# Nanobody variants against a bacterial DUF433 domain-containing protein

Target sequence: MRTARQTYRTSYPHIIKVDGVCGGQAIIKGTRIAVWHLVGYYYRVGMSVEDIVAEWGYLTPAQVFSALAYYHDHKAEIDAVREQNSYEHWQQEYAHAA

Starting nanobody (VHH), numbered sequentially: EVQLVESGGGLVQAGGSLRLSCAASGSISRILKMGWYRQAPGKQRVVVASITSRGFTKYSNSVKGRFTISRDNAKNTVYLQMNSLKPEDTAVYYCWLVNVNLNYYWGQGTQVTVSS

Co-folded model of the target and the binder:
């Protein structure tokens, strides 16, 4: 039985998975920031890459772009995580939100 | 445990102006974006305007040039200046916010009624 965290590389050098970190989700290497967070910031909140780097000053544009690229190669994986971890009061109060 | 309280609604004649305010309080993680949506009787909710923590704004086409969103980050407060109001702007206006955890919150709304 292993007592140390297992790290799983991806085809994206900045993007890894680590057992016990963010539930084993894809994260930016060396952080606890999950790809699904960055996807949400970019696509749902509407933040630019510049905005994200400004809010998270230890991230680089390369890391943010890598997370977005990973998402587009792994949409089913990341969309499933977003659905499980998202809470949308907006969508639960309808008639149909615009 | 986040509370949003809207104010500034009321009755106004067409061509008039109102300024809505919305203050967020409670146990607030860092706010990334705040905004407004509205719902007229029997209609679907529509997004009106939004503003990010860095001040980037977005407006629906129906309000561009007439409405201006702004925020005071120190007060966790968002404002909507509504000019050149039309009867079609009659609705309940709700503010909302999203934080760094991608949690969304919204208030109970404030009525805006524009008479001709």
């Amino acid at each position: 039985m292993r007592t140390a965290r297992q790290t799983y590389r991806t085809s994206y050098p900045h993007i890894i998975k680590v057992d016990g970190v963010c539930g084993g989700q894809a994260i930016i290497k060396g952080t606890r920031i999950a790809v699904w967070h960055l996807v949400g910031y970019y696509y749902r909140v509407g933040m630019s890459v510049e905005d994200i780097v400004a809010e998270w000053g230890y991230l680089t544009p390369a890391q943010v772009f890598s997370a977005l690229a990973y998402y587009h190669d792994h949409k089913a994986e990341i969309d499933a995580v977003r659905e499980q971890n998202s809470y949308e009061h907006w969508q639960q109060e309808y008639a149909h939100a615009a | 445990e986040v509370q949003l309280v809207e104010s500034g609604g009321g009755l106004v004649q067409a061509g008039g102006s109102l300024r809505l305010s919305c203050a967020a309080s409670g146990s607030i993680s860092r706010i990334l974006k705040m905004g407004w949506y509205r719902q007229a009787p029997g209609k679907q909710r529509v997004v009106v305007a939004s503003i990010t923590s860095r001040g980037f704004t977005k407006y629906s086409n129906s309000v561009k040039g007439r409405f201006t969103i702004s925020r005071d980050n120190a007060k966790n407060t968002v404002y909507l200046q509504m000019n050149s109001l039309k009867p079609e702007d009659t609705a309940v206006y709700y503010c909302w916010l999203v934080n760094v955890n991608l949690n969304y919150y919204w208030g109970q709304g404030t009525q805006v009624t524009v008479s001709s």

All structures and outcomes here come from computation, and none from measured binding.

## CDR3 and its neighbouring loops

How does a nanobody with the replacements R54L and L102A bind compared with its parent, the best design so far?

Prediction: It binds far more weakly. In the parent, R54 in CDR2 forms a salt bridge with target D51, while L102 in CDR3 lies against helical target residues W36, H37, G40 and Y41. Leucine cannot supply the charge, and alanine covers much less surface. The variant has no reliable pose, and either loss could be responsible.

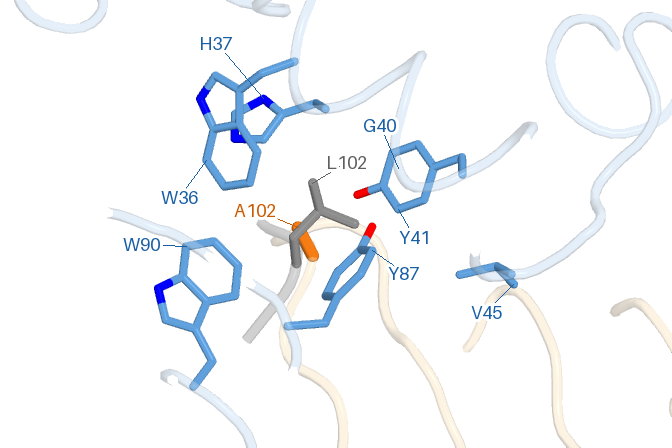
L102A near target W36, H37, G40 and Y41, with the old side chain gray, the new one orange and target residues blue. Only one of the repeated predictions is pictured each time, with dashes for its possible hydrogen bonds; only those that persist from model to model count as bonds in the text.

What is the verdict on L32T, V98I and L102A?

Prediction: Strongly unfavourable, with much weaker binding. The parent's L32, in CDR1, touches target Y41, M47 and E55, and its V98, in CDR3, meets target V45. Shrinking both leucines plausibly removes nonpolar packing that a slightly larger residue at 98 cannot restore, though the model finds no dependable arrangement to inspect.

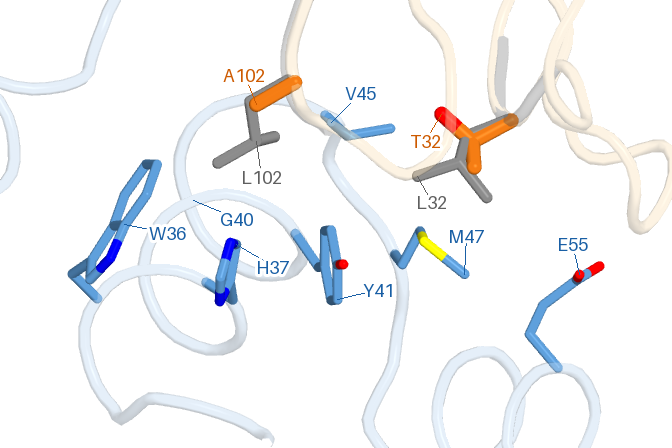
L102A and L32T laid onto the parent's pose, near target W36, H37, Y41 and M47.

Are K33M, N99D and Y104L together deleterious to binding?

Prediction: Yes, severely. The parent's K33, in CDR1, rests on target V45 and hydrogen-bonds to its backbone. In CDR3, Y104 lies against target R44, while N99 has no lasting contact. Methionine lacks lysine's donor group and leucine lacks tyrosine's ring, which may explain why no convincing complex forms.

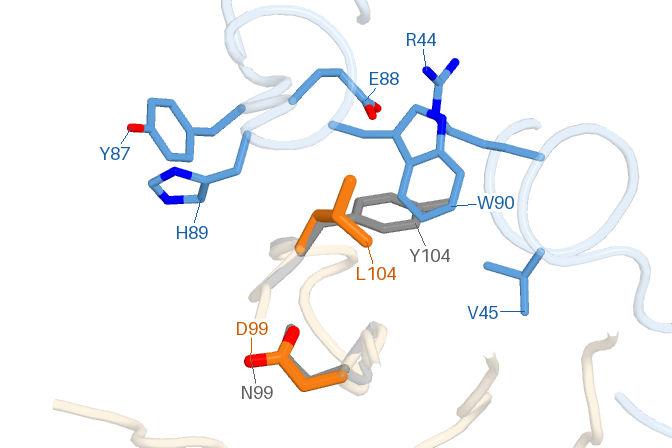
Y104L and N99D laid onto the parent's pose, near target R44, V45 and Y87.

Is the R54Y, Y104W variant likely to gain or lose affinity?

Prediction: It is likely to gain affinity, and it becomes the parent. The pose shifts, and the nanobody's Y54 gives up the salt bridge to target D51 while packing against A54 and E55. W104 keeps the contact with target R44 and adds V45, Q92 and H96. The broader indole ring may be the advantage, but the replacements are not tested separately.

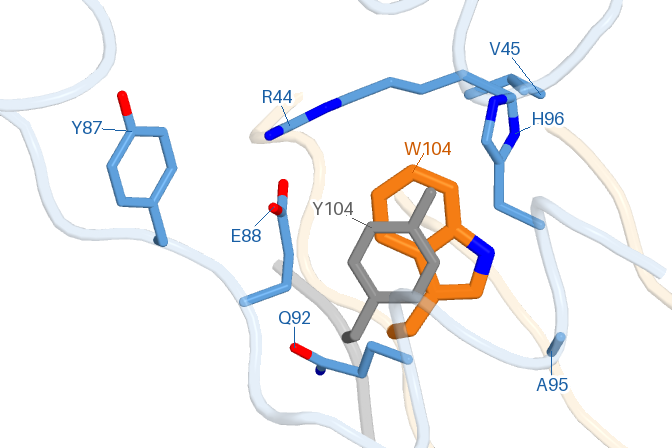
Y104W among target R44, V45, Q92 and H96.

## The contacts around target Y41

How does the L32K, K33S, Y54I variant bind relative to the new parent?

Prediction: Much more weakly, with no well-defined pose. Lysine at 32 brings charge to a largely nonpolar site, where leucine touches target Y41, M47, E55 and W56. Serine at 33 is probably too short for the bond to the V45 backbone, and isoleucine removes the ring beside target A54 and E55. Any of these could contribute.

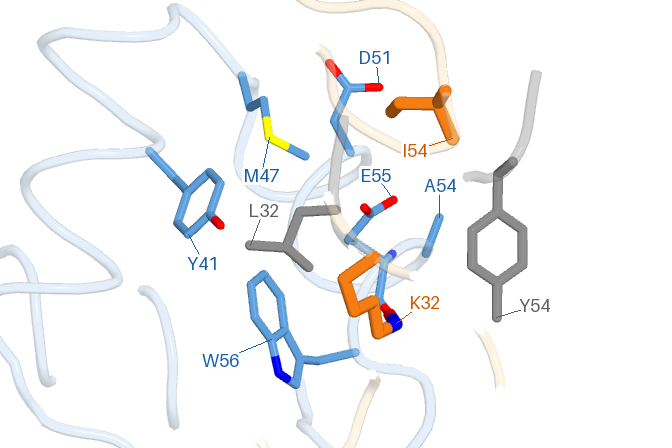
L32K and Y54I near target Y41, M47, A54, E55 and W56.

What is the verdict on R30Y, F56S and L102P?

Prediction: Very unfavourable for binding. Tyrosine cannot reproduce the salt bridge from R30, in CDR1, to target E55. Proline constrains CDR3 and removes the leucine lying along the target's W36–Y41 stretch. These seem likelier causes than losing F56 in CDR2, which only grazes target D51, but the variant's placement is too uncertain to tell.

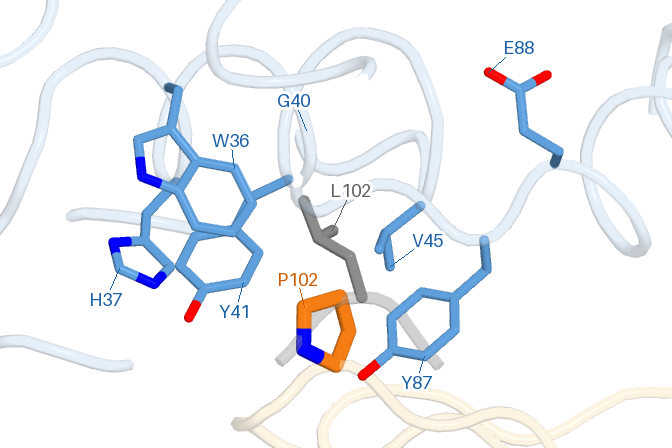
L102P beside target W36, H37, G40 and Y41.

Is the pairing of L32I and L102G deleterious?

Prediction: Yes, markedly, and no credible pose emerges. Isoleucine preserves the size and nonpolar character of the residue facing target Y41 and W56. Glycine removes the whole side chain that meets target W36, H37, G40 and Y41, and may loosen the loop, making it the stronger suspect.

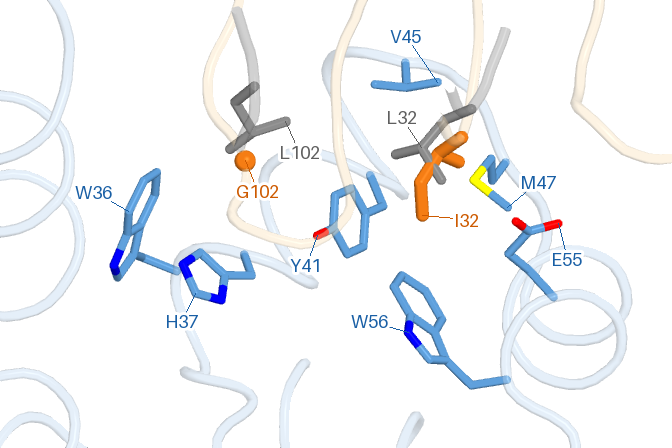
L32I and L102G near target W36, H37, Y41 and W56.

Should L32N, Y54E and L102W raise or lower affinity?

Prediction: Affinity is likely to fall sharply, and the nanobody cannot be placed reliably. Asparagine makes position 32 polar beside target Y41 and W56, glutamate puts negative charge near target E55, and tryptophan may overcrowd the site at target G40. Variants with smaller and larger residues at 102 now fare alike, hinting that leucine's shape matters, although other replacements always come along.

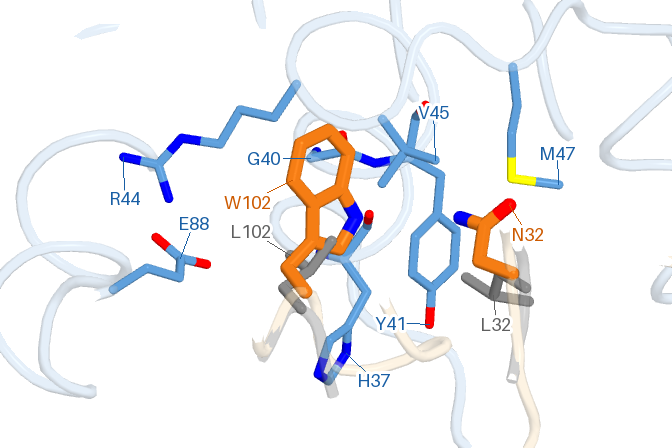
L102W and L32N laid onto the parent's pose, near target H37, G40, Y41 and M47.

## Target V45 and the edges of the site

How does the K33S, S53T variant bind compared with the parent?

Prediction: It binds far more weakly. S33 loses lysine's hydrogen bond to the target V45 backbone and hardly reaches that residue. In CDR2, T53 loses serine's hydrogen bond to target E55, despite keeping a hydroxyl. The pose moves and W104 picks up target W90, apparently too little to offset the missing polar contacts.

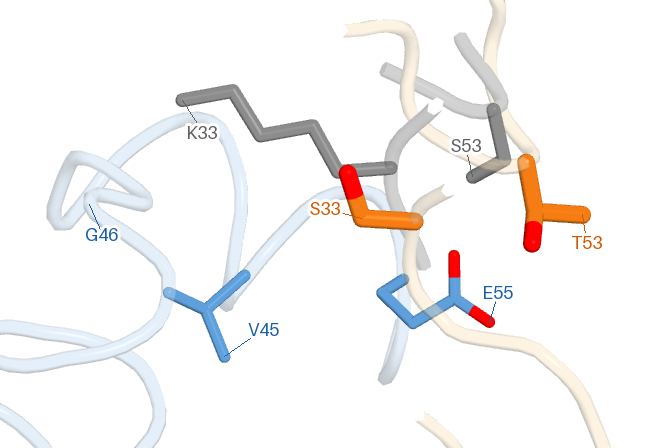
K33S and S53T with target V45, G46 and E55.

What is the verdict on I31F, F56E and Y105W?

Prediction: Unfavourable, with weaker binding. In an altered pose, F31 in CDR1 loses isoleucine's faint contact with target E55, while W105 in CDR3 reaches target H89, which tyrosine does not. E56 places a negative charge close to target D51, and that repulsion is a plausible cause.

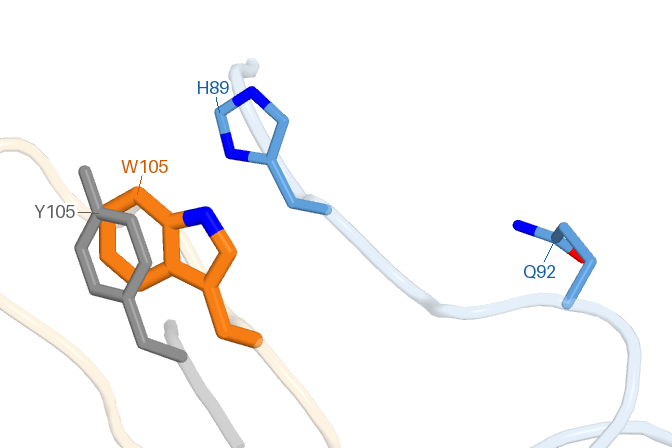
Y105W near target H89 and Q92.

Do I31E and K33T harm binding?

Prediction: Yes, greatly. Like serine, threonine at 33 loses the backbone hydrogen bond and only brushes target V45, suggesting that reach matters here. E31 remains marginal to target E55, as isoleucine is, but brings a like charge. The nanobody also shifts, and its R30 stops packing against E55.

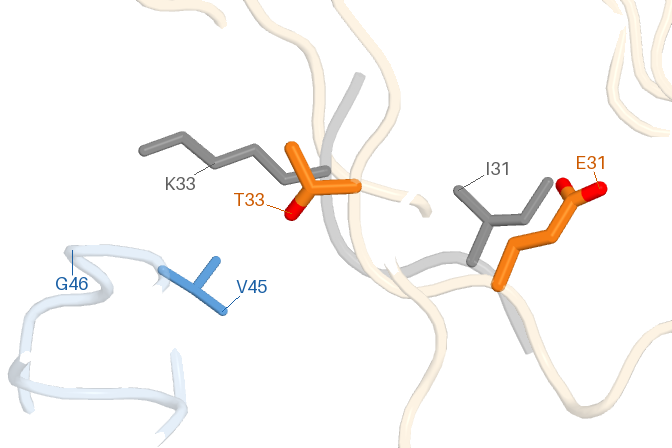
K33T and I31E, shown with target V45 and G46.

## CDR2 and the acidic helix

Is the L32I, F56R, N103R variant likely to gain or lose affinity?

Prediction: It is likely to gain, and it takes over as the parent. R56 forms a salt bridge with target D51, which phenylalanine scarcely touches, mirroring the like-charge encounter seen with glutamate. As the pose adjusts, I32 exchanges target M47 for V45 and keeps Y41, E55 and W56. In CDR3, R103 meets target Y87, whereas asparagine only skims E88 and Q92. The credit cannot be divided, but isoleucine is evidently tolerated at 32, which points further to glycine in the earlier L32I, L102G variant.

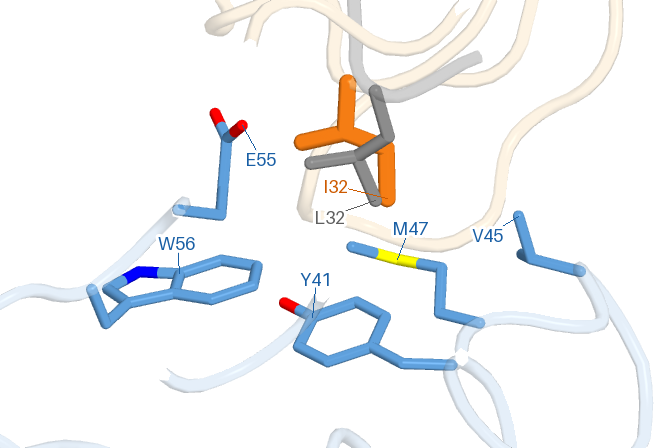
L32I among target Y41, V45, M47, E55 and W56.

How does the S53R, K58I variant bind relative to this parent?

Prediction: About equally well, so the parent stays. R53 replaces serine's hydrogen bond to target E55 with packing and a salt bridge, and the nanobody's Y54 gains contact with E55 too. I58, in CDR2, loses lysine's slight touch on target G46. The contacts do not explain why the added salt bridge brings no net benefit.

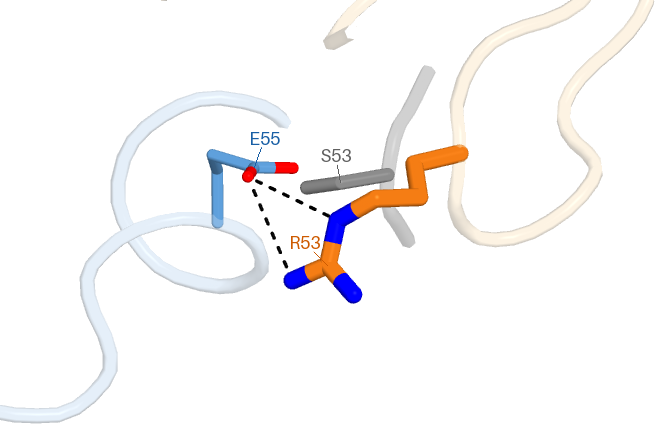
S53R beside target E55.

What is the verdict on S53R with Y54K?

Prediction: Favourable, with improved binding, and this variant is the new parent. R53 again pairs with target E55. K54 touches both A54 and E55 on the target, where the parent's tyrosine touches only A54, although R30 loses its packing on E55. Extra positive charge plausibly suits this acidic helix. The contrast with the previous variant could reflect gaining K54, keeping K58, or both.

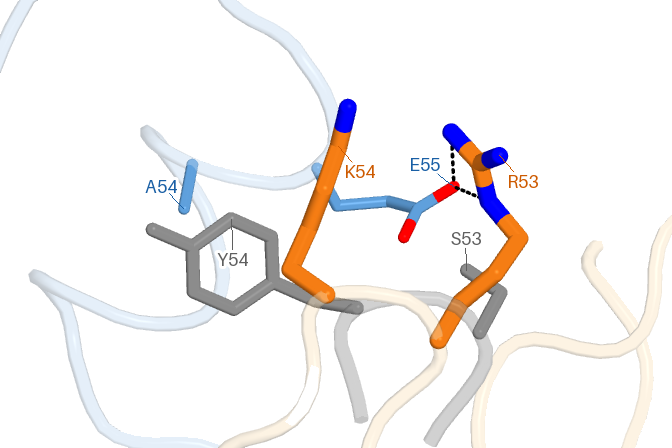
Y54K and S53R next to target A54 and E55.

Are R53K and K58L deleterious?

Prediction: Yes, binding weakens. K53 still lies against target E55 but forms no salt bridge, so arginine's longer reach and forked tip may matter beyond its charge. L58 loses lysine's glancing contact with target A98 and removes a positive charge. The pose also changes, bringing W104 onto target W90.

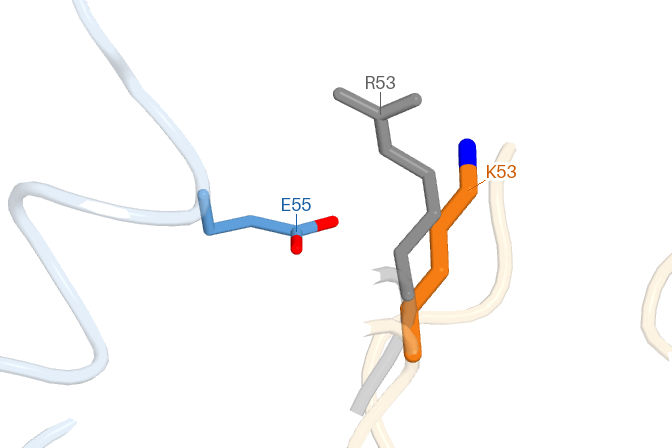
R53K beside target E55.

Should K33L and R56Y raise or lower affinity?

Prediction: A large loss is likely. L33 still packs against target V45 but cannot hydrogen-bond to its backbone through the side chain. Y56 touches target A54 and abandons the salt bridge to D51, which the nanobody's K58 takes up in a shifted pose. Since D51 still has a partner, the missing bond at 33 is a reasonable suspect, though it is not isolated.

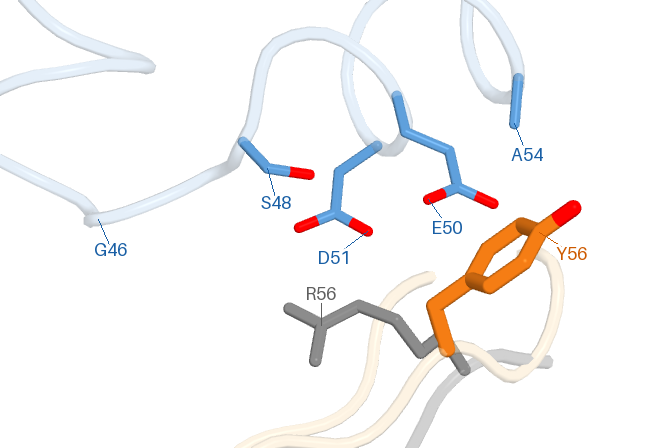
R56Y near target S48, E50, D51 and A54.

## Position 54 and the far side of CDR3

How does the K54R, W104L variant bind compared with the parent?

Prediction: Far more weakly. R54 keeps lysine's contacts with target A54 and E55. L104, however, leaves target R44 and V45 for W90 and Y94. The pose changes, with V98 packing on target W90 and L102 bonding to it through backbone. These new contacts seem a poor substitute for a broad ring against R44.

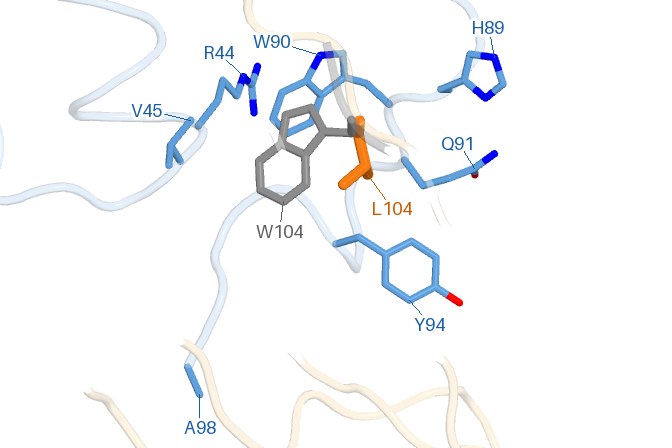
W104L with target R44, V45, W90 and Y94.

What is the verdict on K54R with R103D?

Prediction: Unfavourable, as binding declines. R54 now touches target A54 but not E55. D103 trades arginine's now faint contact with target Y87 for packing and a hydrogen bond with H89. The contacts give no clear explanation, though the charge reversal may matter. Both recent losses include K54R, so arginine there may also carry a cost.

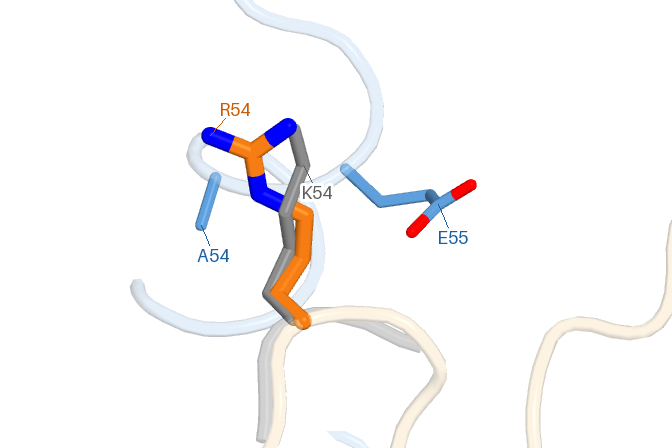
K54R near target A54 and E55.

Are K54L and W104Q deleterious?

Prediction: Yes, they reduce binding. L54 retains target A54 but loses E55, along with lysine's charge. In a displaced pose, Q104 packs against and hydrogen-bonds to target Y94, leaving R44 and V45. Glutamine thus misses the same site as leucine, consistent with a preference for an aromatic ring.

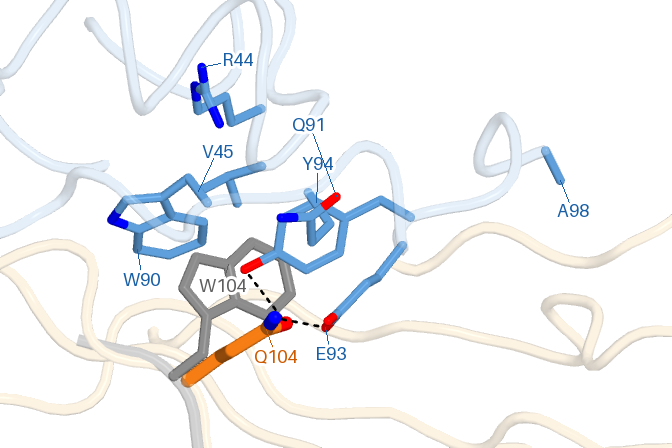
W104Q with target R44, V45, W90 and Y94.

## The whole interface

The best design overall is the S53R, Y54K variant. Relative to the start it carries L32I, S53R, R54K, F56R, N103R and Y104W. It is predicted to bind far better, with a confidently modelled interface.

Final sequence: EVQLVESGGGLVQAGGSLRLSCAASGSISRIIKMGWYRQAPGKQRVVVASITRKGRTKYSNSVKGRFTISRDNAKNTVYLQMNSLKPEDTAVYYCWLVNVNLRWYWGQGTQVTVSS

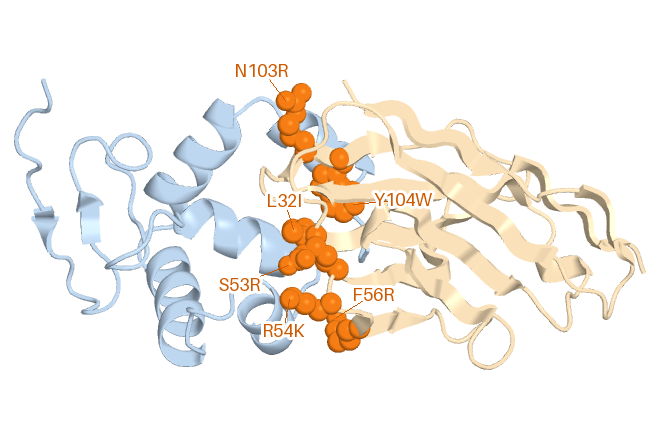
The final complex, with the target pale blue, the nanobody pale orange and side chains that differ from the start as orange spheres.

The predictions favor nonpolar packing around target Y41 and V45. Leucine at nanobody position 102 covers target W36, H37, G40 and Y41, and isoleucine or leucine at 32 meets Y41 and W56. V98 lies on target V45, and tryptophan at 104 spans R44 and V45. Lysine at 33 and the backbone of V100 add hydrogen bonds to the V45 backbone and Y41, respectively.

On the target's acidic helix, they favor long, positive side chains: arginines at 30 and 53 paired with E55, arginine at 56 paired with D51, and lysine at 54 alongside A54 and E55.

They disfavor replacing K33 or L102, making position 32 polar, removing the ring at 104, and placing acidic residues near target D51 or E55. Because every variant combines replacements, these recurring patterns are firmer than the case for any single residue.